Our starting design was an 88-residue minibinder that laid three strands and a loop against its target, a HigB family toxin from a type II toxin-antitoxin system.

The target's sequence was: MHIVTEKHLNGASEQYSEAAKEVAAWRKIAKAARWRNFLEVRQVFKDADDVGGYVIFNIRQNRYRLITIIHYSREKDGRSTEGHIYIRSFLTHKQYDNRANWDRGVPR

The binder began as: DPNEVEVFLKNKNNPKKAVVGYLERDGDKITLEAIEIFGKPAPQKDIEVELSKKDLEKVIKGMEKKEKVVFDLSIFAKYLKENYGVEV

Here is the predicted structure of the unmutated complex.
């Protein structure tokens, strides 16, 4: 998958250094993947959620939430597209519990 | 990928009414794929768009330099209304 807003992952690793290794592992897996739907995401990340057009990943078990929007890989004229992942937010579990922190209708 | 570029569609009168997405090139075709419309996830759609020669050159240059391309939202207004039902 092509990660569009990678700067948000870099910021998360700088702000939450204890998450940096798992963020790097997630990035490596996501870059190598060509997910066609959410079920394929869940085969790799079994606790991922699909909520209101967002795909939510857990980092450091339940301590952090990675909020994304995914445009999946598709077959187009006999070839597979790479797909795209937009990094929306990286939040603590407490921040995520307040939906206004990630589902506000405000462009980032 | 040398055939895609991030696009930002701005509304100078209302910054909350912005669209984030991609422009993709496949031969002579340019497609818009919106990711966020006015701060909310957009359904995944490929929309073939026709660009002026000047705007197409801007897109190609952005693809080559891997630099986000910014347009006024009005250039894409008909496509946004027809495919996503949004008013501009």
């Amino acid at each position: 998958m092509h990660i569009v807003t990678e700067k948000h992952l870099n910021g998360a690793s700088e702000q939450y250094s204890e998450a940096a290794k798992e963020v790097a592992a997630w990035r490596k897996i996501a870059k190598a993947a060509r997910w066609r739907n959410f079920l394929e995401v869940r085969q790799v990340f079994k606790d991922a959620d699909d909520v209101g057009g967002y795909v939510i990943f857990n980092i450091r078990q339940n301590r952090y939430r990675l909020i994304t929007i995914i445009h999946y890989s598709r077959e187009k004229d006999g070839r597979s597209t790479e797909g795209h992942i937009y990094i929306r937010s990286f939040l603590t579990h407490k921040q995520y519990d307040n939906r206004a922190n990630w589902d506000r209708g405000v462009p980032r | 990928d040398p055939n895609e570029v991030e696009v930002f569609l701005k509304n100078k009168n209302n910054p909350k009414k912005a669209v984030v997405g991609y422009l993709e090139r496949d031969g002579d075709k340019i497609t818009l794929e919106a990711i966020e419309i006015f701060g909310k996830p957009a359904p995944q759609k490929d929309i073939e768009v026709e660009l002026s020669k000047k705007d197409l050159e801007k897109v190609i240059k952005g693809m080559e330099k891997k630099e986000k391309v910014v347009f006024d939202l009005s250039i894409f207004a008909k496509y946004l209304k027809e495919n996503y039902g949004v008013e501009v």

Every structure and binding effect here was predicted by computation, and none was measured.

In the middle of the interface, the binder's Val20, Tyr22 and Ile35 covered the target's Val4, Ile69, His71, His84 and Tyr86. Binder Pro41 rested on target Gly53, Tyr54 and Ile69. Around these, acidic binder side chains paired with the target's Arg74, Lys76, Arg79 and Arg88. This design served as the current lead until a mutant beat it.

The first mutant combined K40Q and P41E, and the predicted consequence was greatly weakened binding. In the binder's loop, Lys40 had formed a salt bridge with target Asp103, while Pro41 covered a largely nonpolar patch. The mutant could not be placed reliably on the target. Putting a charge on that patch may have been costly, but so may losing the bridge.

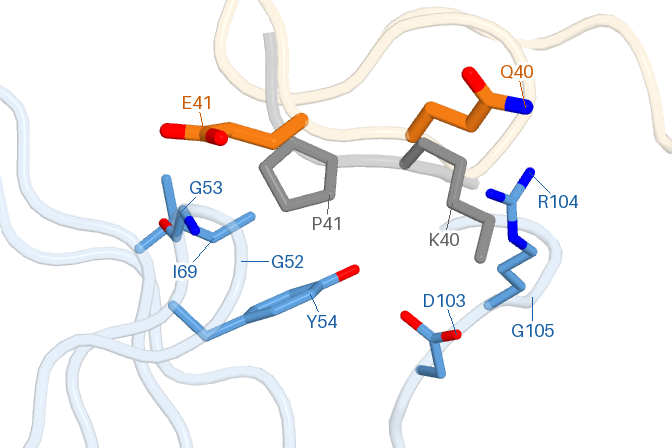
P41E and K40Q near target Tyr54, Ile69 and Asp103, with old side chains in gray, new ones in orange and target residues in blue. Only one of the repeated predictions is pictured each time, with dashes for its possible hydrogen bonds; the text follows the consensus of the predictions, so the two can differ.

Here is what P2K with P41I did: the pair raised predicted affinity. Binder position 2 made no lasting target contact with either side chain. Ile41 covered the same target residues as proline, perhaps fitting them more snugly, while binder Tyr22 and Glu36 gained hydrogen bonds to target His71 and Tyr54, respectively. Neither substitution was tested alone, and both went into the current lead.

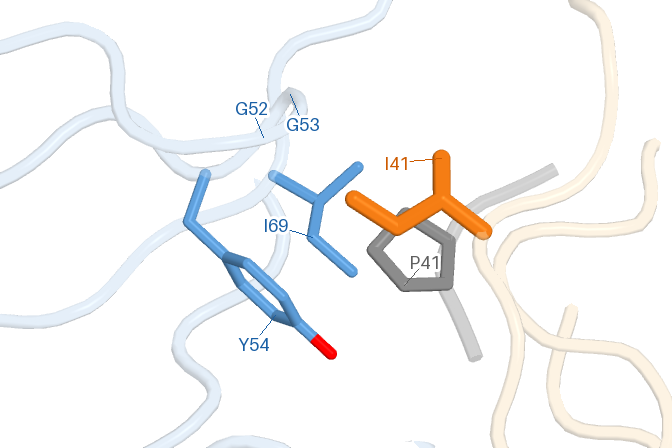
P41I beside target Gly53, Tyr54 and Ile69.

After K16E and K68F, the binder was expected to bind more tightly. Neither loop lysine had held on to the target, nor did Glu16, but Phe68 settled against target Pro107, as did binder Phe8. Aromatic rings pack well against proline, which may have contributed. Binder Glu6 also gained a hydrogen bond to target Tyr86. Both substitutions were carried forward.

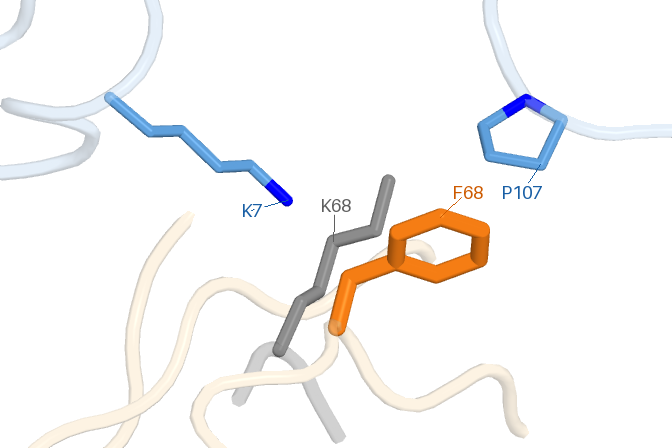
K68F with target Lys7 and Pro107.

The mutant bearing Q44E was predicted to stick far less well than the current lead. In the binder's loop, Gln44 had hydrogen-bonded to the backbone of target Tyr72. Glutamate gained a salt bridge to target Arg74 but lost that bond, and binder Tyr22 let go of target His71. The new charge pair apparently did not cover those losses.

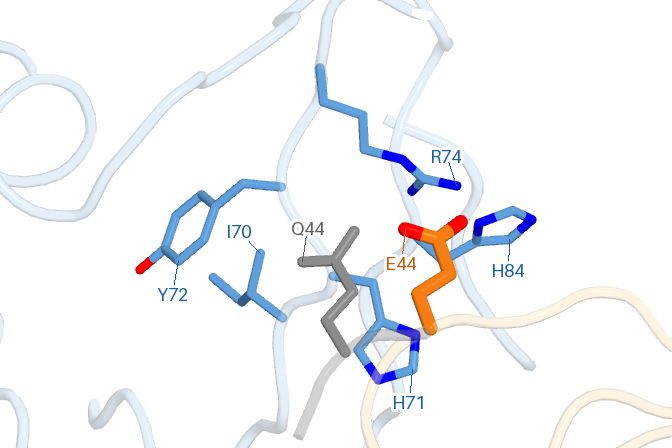
Q44E among target His71, Tyr72 and Arg74.

Next the binder was modified through E6D, and its computed affinity rose. On the first strand, Glu6 had reached target Thr5, Tyr86 and Arg104. The shorter aspartate instead hydrogen-bonded to target His2 and lay against Val4. The pose shifted, and binder Glu24 gained salt bridges to target Lys76 and Arg79, so the benefit may have come from reseating the whole binder. Asp6 joined the current lead.

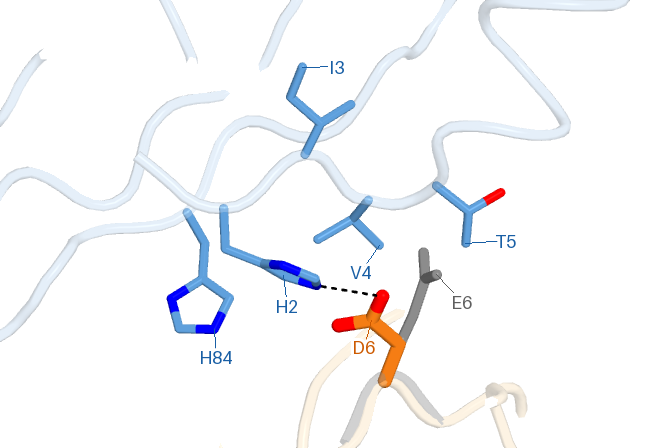
E6D near target His2, Val4 and Thr5, with the old binder laid onto the new pose.

The verdict on V20G with E36W was that they seemed to hurt predicted binding badly. Both original strand residues had leaned on target Tyr86, and Glu36 had paired with target Arg88. No dependable pose emerged for the mutant. Glycine removes packing and tends to loosen a strand, while tryptophan trades a charge for bulk, so either could have been responsible.

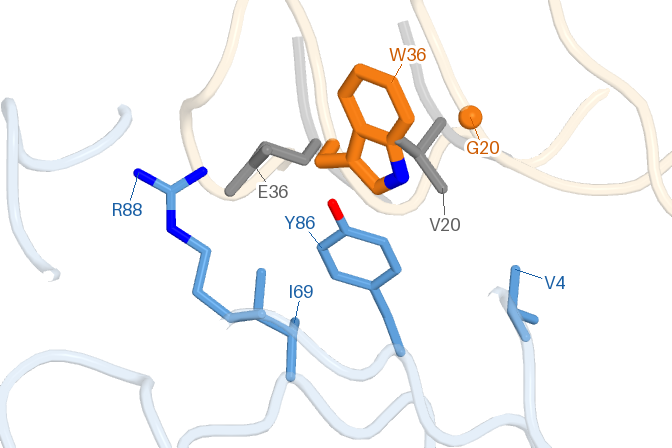
E36W and V20G with target Val4, Ile69, Tyr86 and Arg88.

The modelled consequence of K40L with I41F was weaker binding. Binder position 40 moved from target Gly105 to Arg104 and Pro107. Phe41 kept isoleucine's partners, adding target Val106 and a backbone hydrogen bond with Gly105. Elsewhere, however, binder Glu4 lost its bond to target His84, and binder Glu24 its bridge to target Arg79. The loop's extra contacts may have come at the strands' expense.

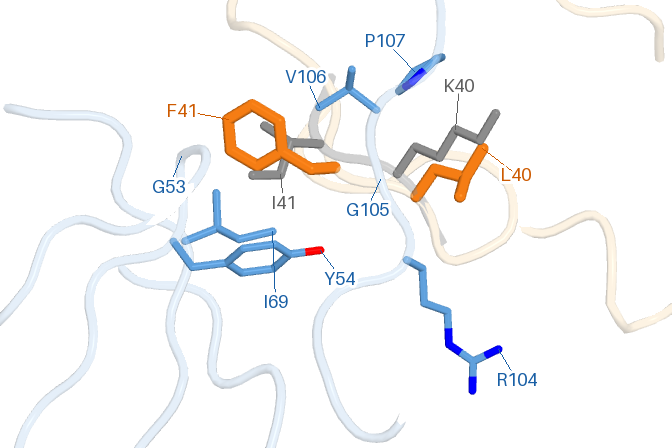
I41F and K40L with target Tyr54, Ile69 and Arg104 through Pro107.

What D46Y did was lower predicted affinity sharply. In the binder's loop, Asp46 had paired with both Arg74 and Lys76 of the target. Tyrosine still lay against that arginine and hydrogen-bonded to it, but both bridges went, along with one from binder Glu33. This basic patch appeared to need a negative charge.

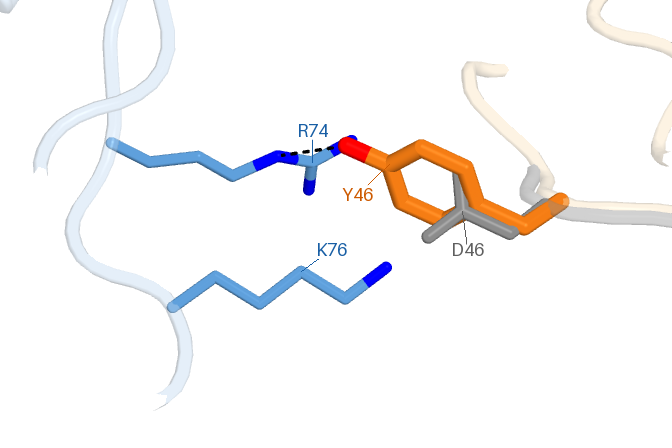
D46Y beside target Arg74 and Lys76.

After Y22F and E33L, the binder was expected to hold on much more loosely. Phe22 stayed against target His84 but had no hydroxyl for the bond to His71. Leu33 only grazed target Arg74, where glutamate had made a salt bridge. Two polar links from neighbouring strands vanished together, so this mutant could not separate their costs.

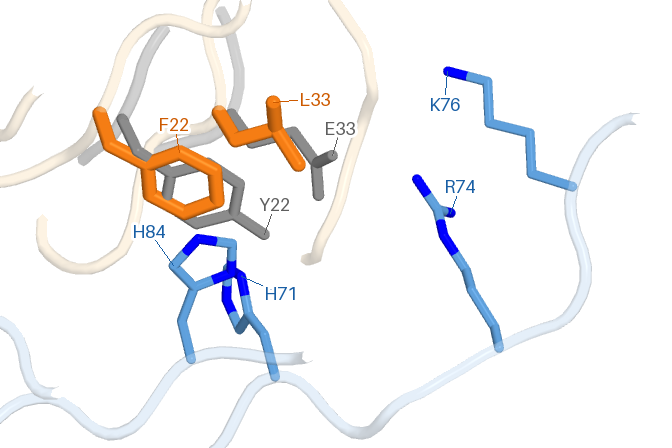
Y22F and E33L with target His71, Arg74 and His84.

The binder bearing D6T was modelled as sticking far worse than the current lead. Threonine kept the contact with target Val4 but gave up aspartate's hold on His2, and binder Glu24 parted from target Arg79. Being small and polar was evidently not enough at this position.

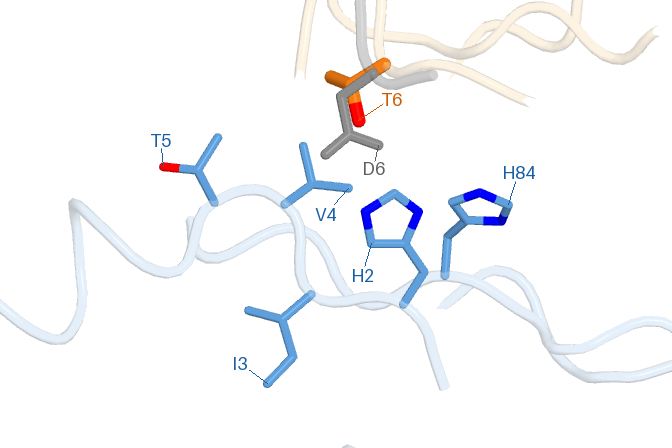
D6T near target His2, Val4 and Thr5.

Q44E was then made again, now with Asp6 present, and computed affinity fell. In this pose, both glutamine and glutamate simply rested on target His71, so the contacts did not explain the drop. One possibility, consistent with both attempts, was the cost of partly shielding a charge from water.

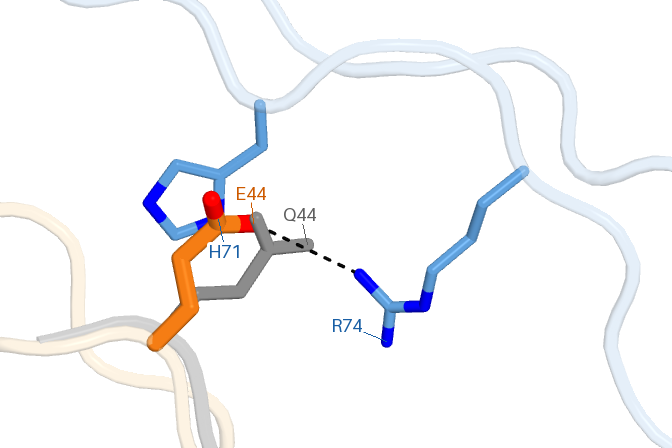
Q44E beside target His71 and Arg74.

As for A34R with I41V, the pair seemed very harmful to predicted binding. Binder Ala34 had only brushed target His71, and Ile41 had covered target Gly53, Tyr54 and Ile69. The mutant's placement was too uncertain to read new contacts. Arginine may have crowded the interface, or valine may have underfilled its patch.

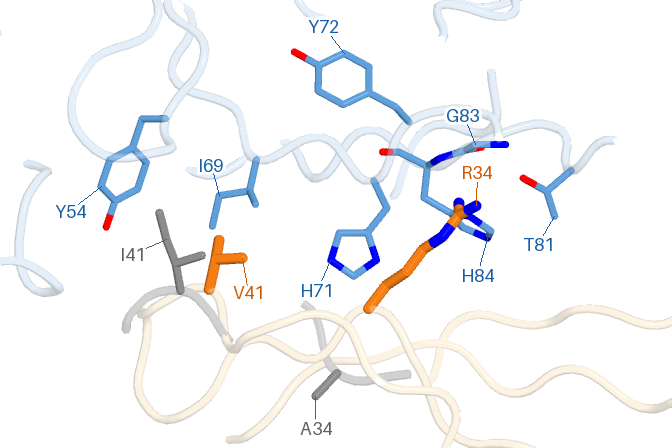
I41V and A34R near target Tyr54, Ile69 and His71, with the mutant laid onto the earlier design's pose.

Y22F on its own resulted in much weaker predicted binding. The ring still lay on target His84, but the hydrogen bond to target His71 was gone. Because the substitution removed only a hydroxyl, it gave us good reason to think that this bond mattered.

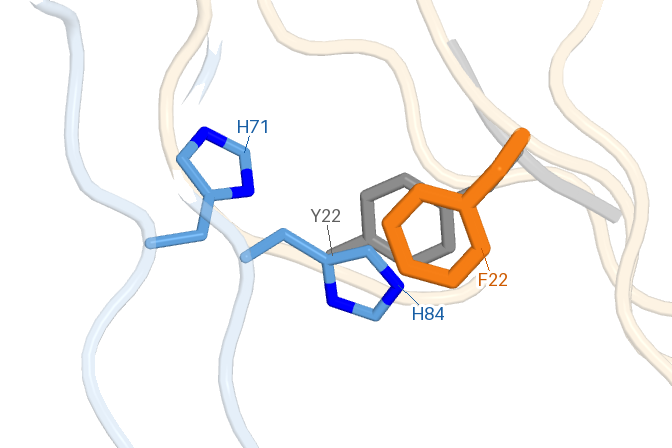
Y22F with target His71 and His84.

Here is what E4L and F8M did together: they cut modelled affinity steeply. On the binder's first strand, Leu4 touched target His2 and His84 but could not keep glutamate's hydrogen bond to the latter. Phe8 had lain on target Thr5 and His8, whereas methionine turned to Pro107. Either the lost bond or the lost ring could have mattered.

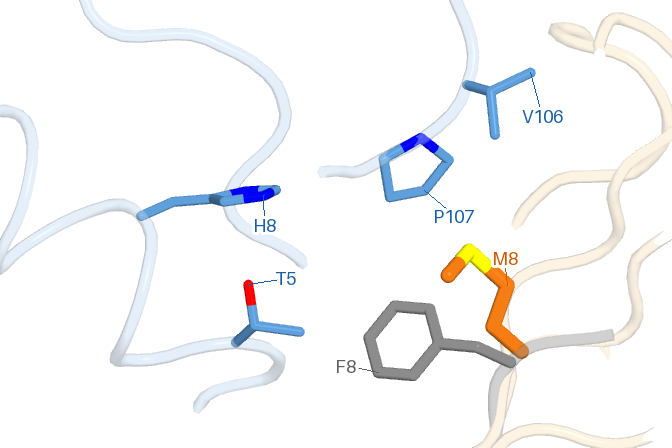
F8M with target Thr5, His8 and Pro107.

After D6K and V20A, the binder was expected to bind far more loosely. Lys6 left target His2 and hydrogen-bonded to target His8 and the backbone of Arg108. Ala20 met target Pro107, where valine had met Tyr86. The pose shifted and binder Glu24 lost both salt bridges, suggesting that the new contacts were a poor exchange.

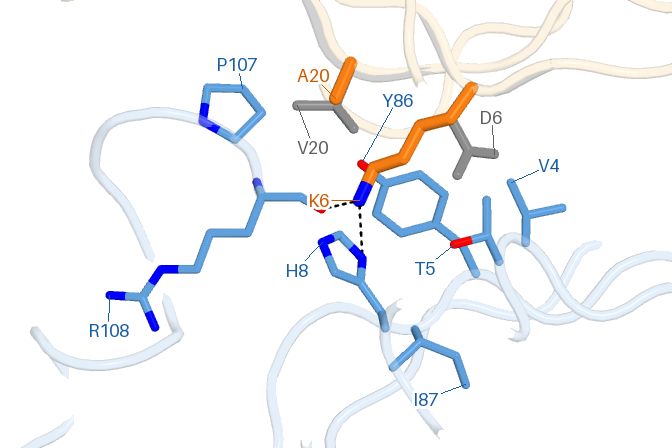
D6K and V20A near target His8, Tyr86, Pro107 and Arg108, with the old binder laid onto the new pose.

The mutant carrying V20T and I41P was computed to stick much less well than the current lead. Thr20 still met target Tyr86, and the restored proline covered its old patch. Yet the binder moved, and its Tyr22 lost the bond to target His71 while its Phe8 left target Thr5. Side chains can apparently keep their own partners and still alter the fit elsewhere.

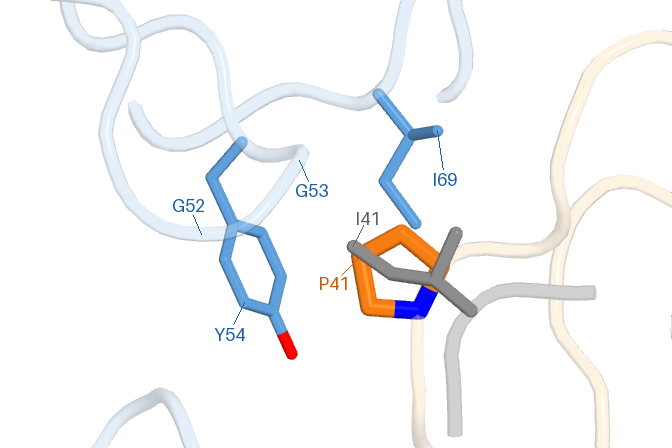
I41P beside target Gly53, Tyr54 and Ile69.

The binder was modified through I41Y alone, and its predicted affinity fell a long way. Tyrosine touched target Gly53, Tyr54 and Ile69 just as isoleucine had, though binder Glu24 lost its bridge to target Arg79. The local contacts did not explain the fall, but a large ring with a polar tip may have fitted less well than a branched aliphatic chain.

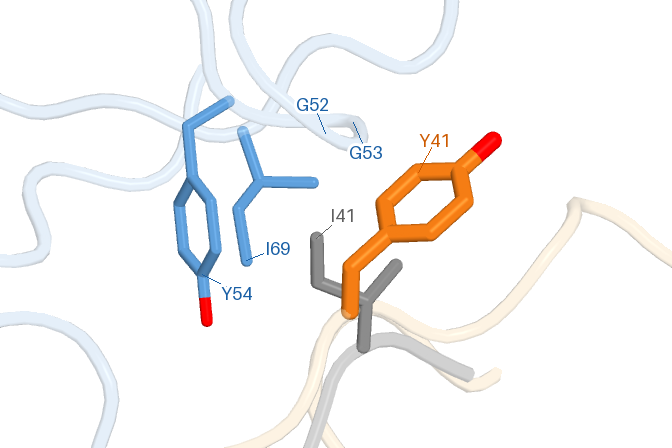
I41Y beside target Gly53, Tyr54 and Ile69.

The verdict on Y22N was that it seemed to damage modelled binding severely. Asparagine hydrogen-bonded to target His84 instead of His71, and binder Glu24 lost both salt bridges. Taken with the phenylalanine result, this suggested that the position needed both tyrosine's reach and its hydroxyl.

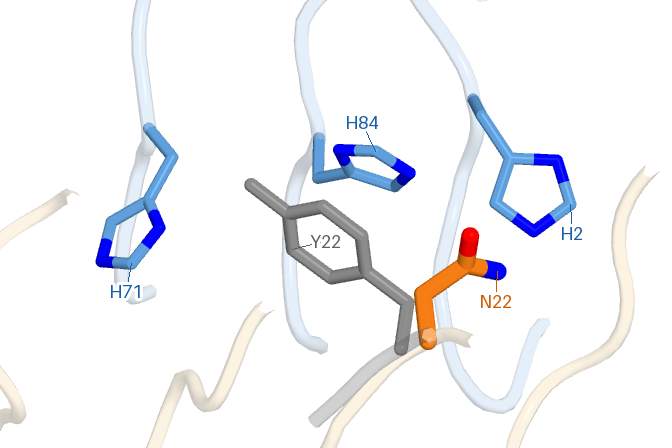
Y22N with target His2, His71 and His84.

The predicted consequence of Y22N with F68H was weakened binding. Asn22 again bonded to target His84 in place of His71, and the bridges from binder Glu24 again broke. Phe68 had by now only skimmed target Thr5 and Lys7, and histidine found no regular partner. The loss was milder than with Y22N alone, for reasons that His68's own contacts did not reveal.

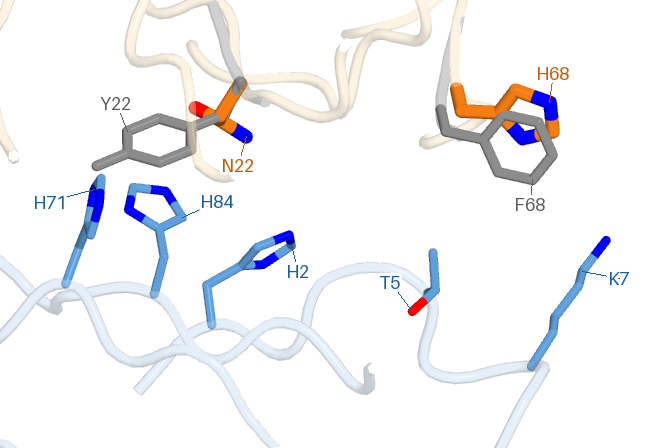
Y22N and F68H with target Thr5, Lys7, His71 and His84.

The best design overall therefore carried P2K, E6D, K16E, P41I and K68F. It was predicted to bind far better than the starting design, with a confidently modelled interface.

Its sequence was: DKNEVDVFLKNKNNPEKAVVGYLERDGDKITLEAIEIFGKIAPQKDIEVELSKKDLEKVIKGMEKKEFVVFDLSIFAKYLKENYGVEV

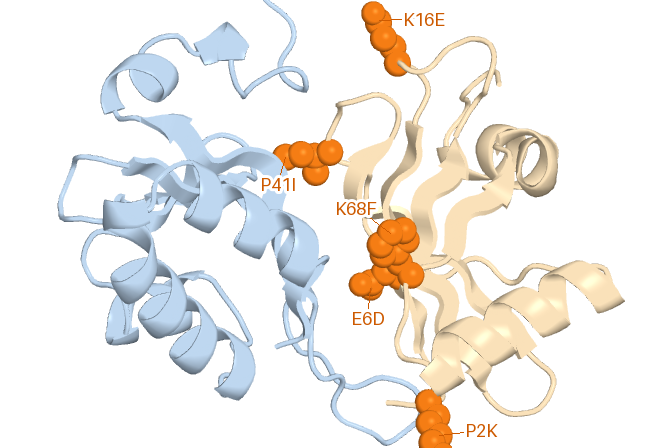
The whole final complex, with the target in pale blue, the binder in pale orange and side chains that differ from the start as orange spheres.

So what did this target want from a binder? The clearest lessons came from single substitutions. The predictions favored tyrosine at binder position 22, lying on target His84 and bonding to His71, and aspartate at 6, bonding to target His2. They favored isoleucine at 41 over the target's Gly53, Tyr54 and Ile69, neutral glutamine at 44 beside target His71, and aspartate at 46 against target Arg74 and Lys76.

Other positions were tested only in pairs or left unchanged, so their roles were less certain. The best model used binder Phe8, Val20 and Ile35 for nonpolar packing and binder Glu4 for a hydrogen bond to target His84. Its Glu24, Glu33 and Glu36 met the target's basic side chains.

The predictions argued against losing the hydroxyl or the reach at binder position 22, replacing the short acid at 6, putting a large ring at 41, adding a negative charge at 44 or removing the one at 46. They favored keeping a close nonpolar fit and well-placed polar partners across the whole interface, since a new contact in one place often came with a loss in another.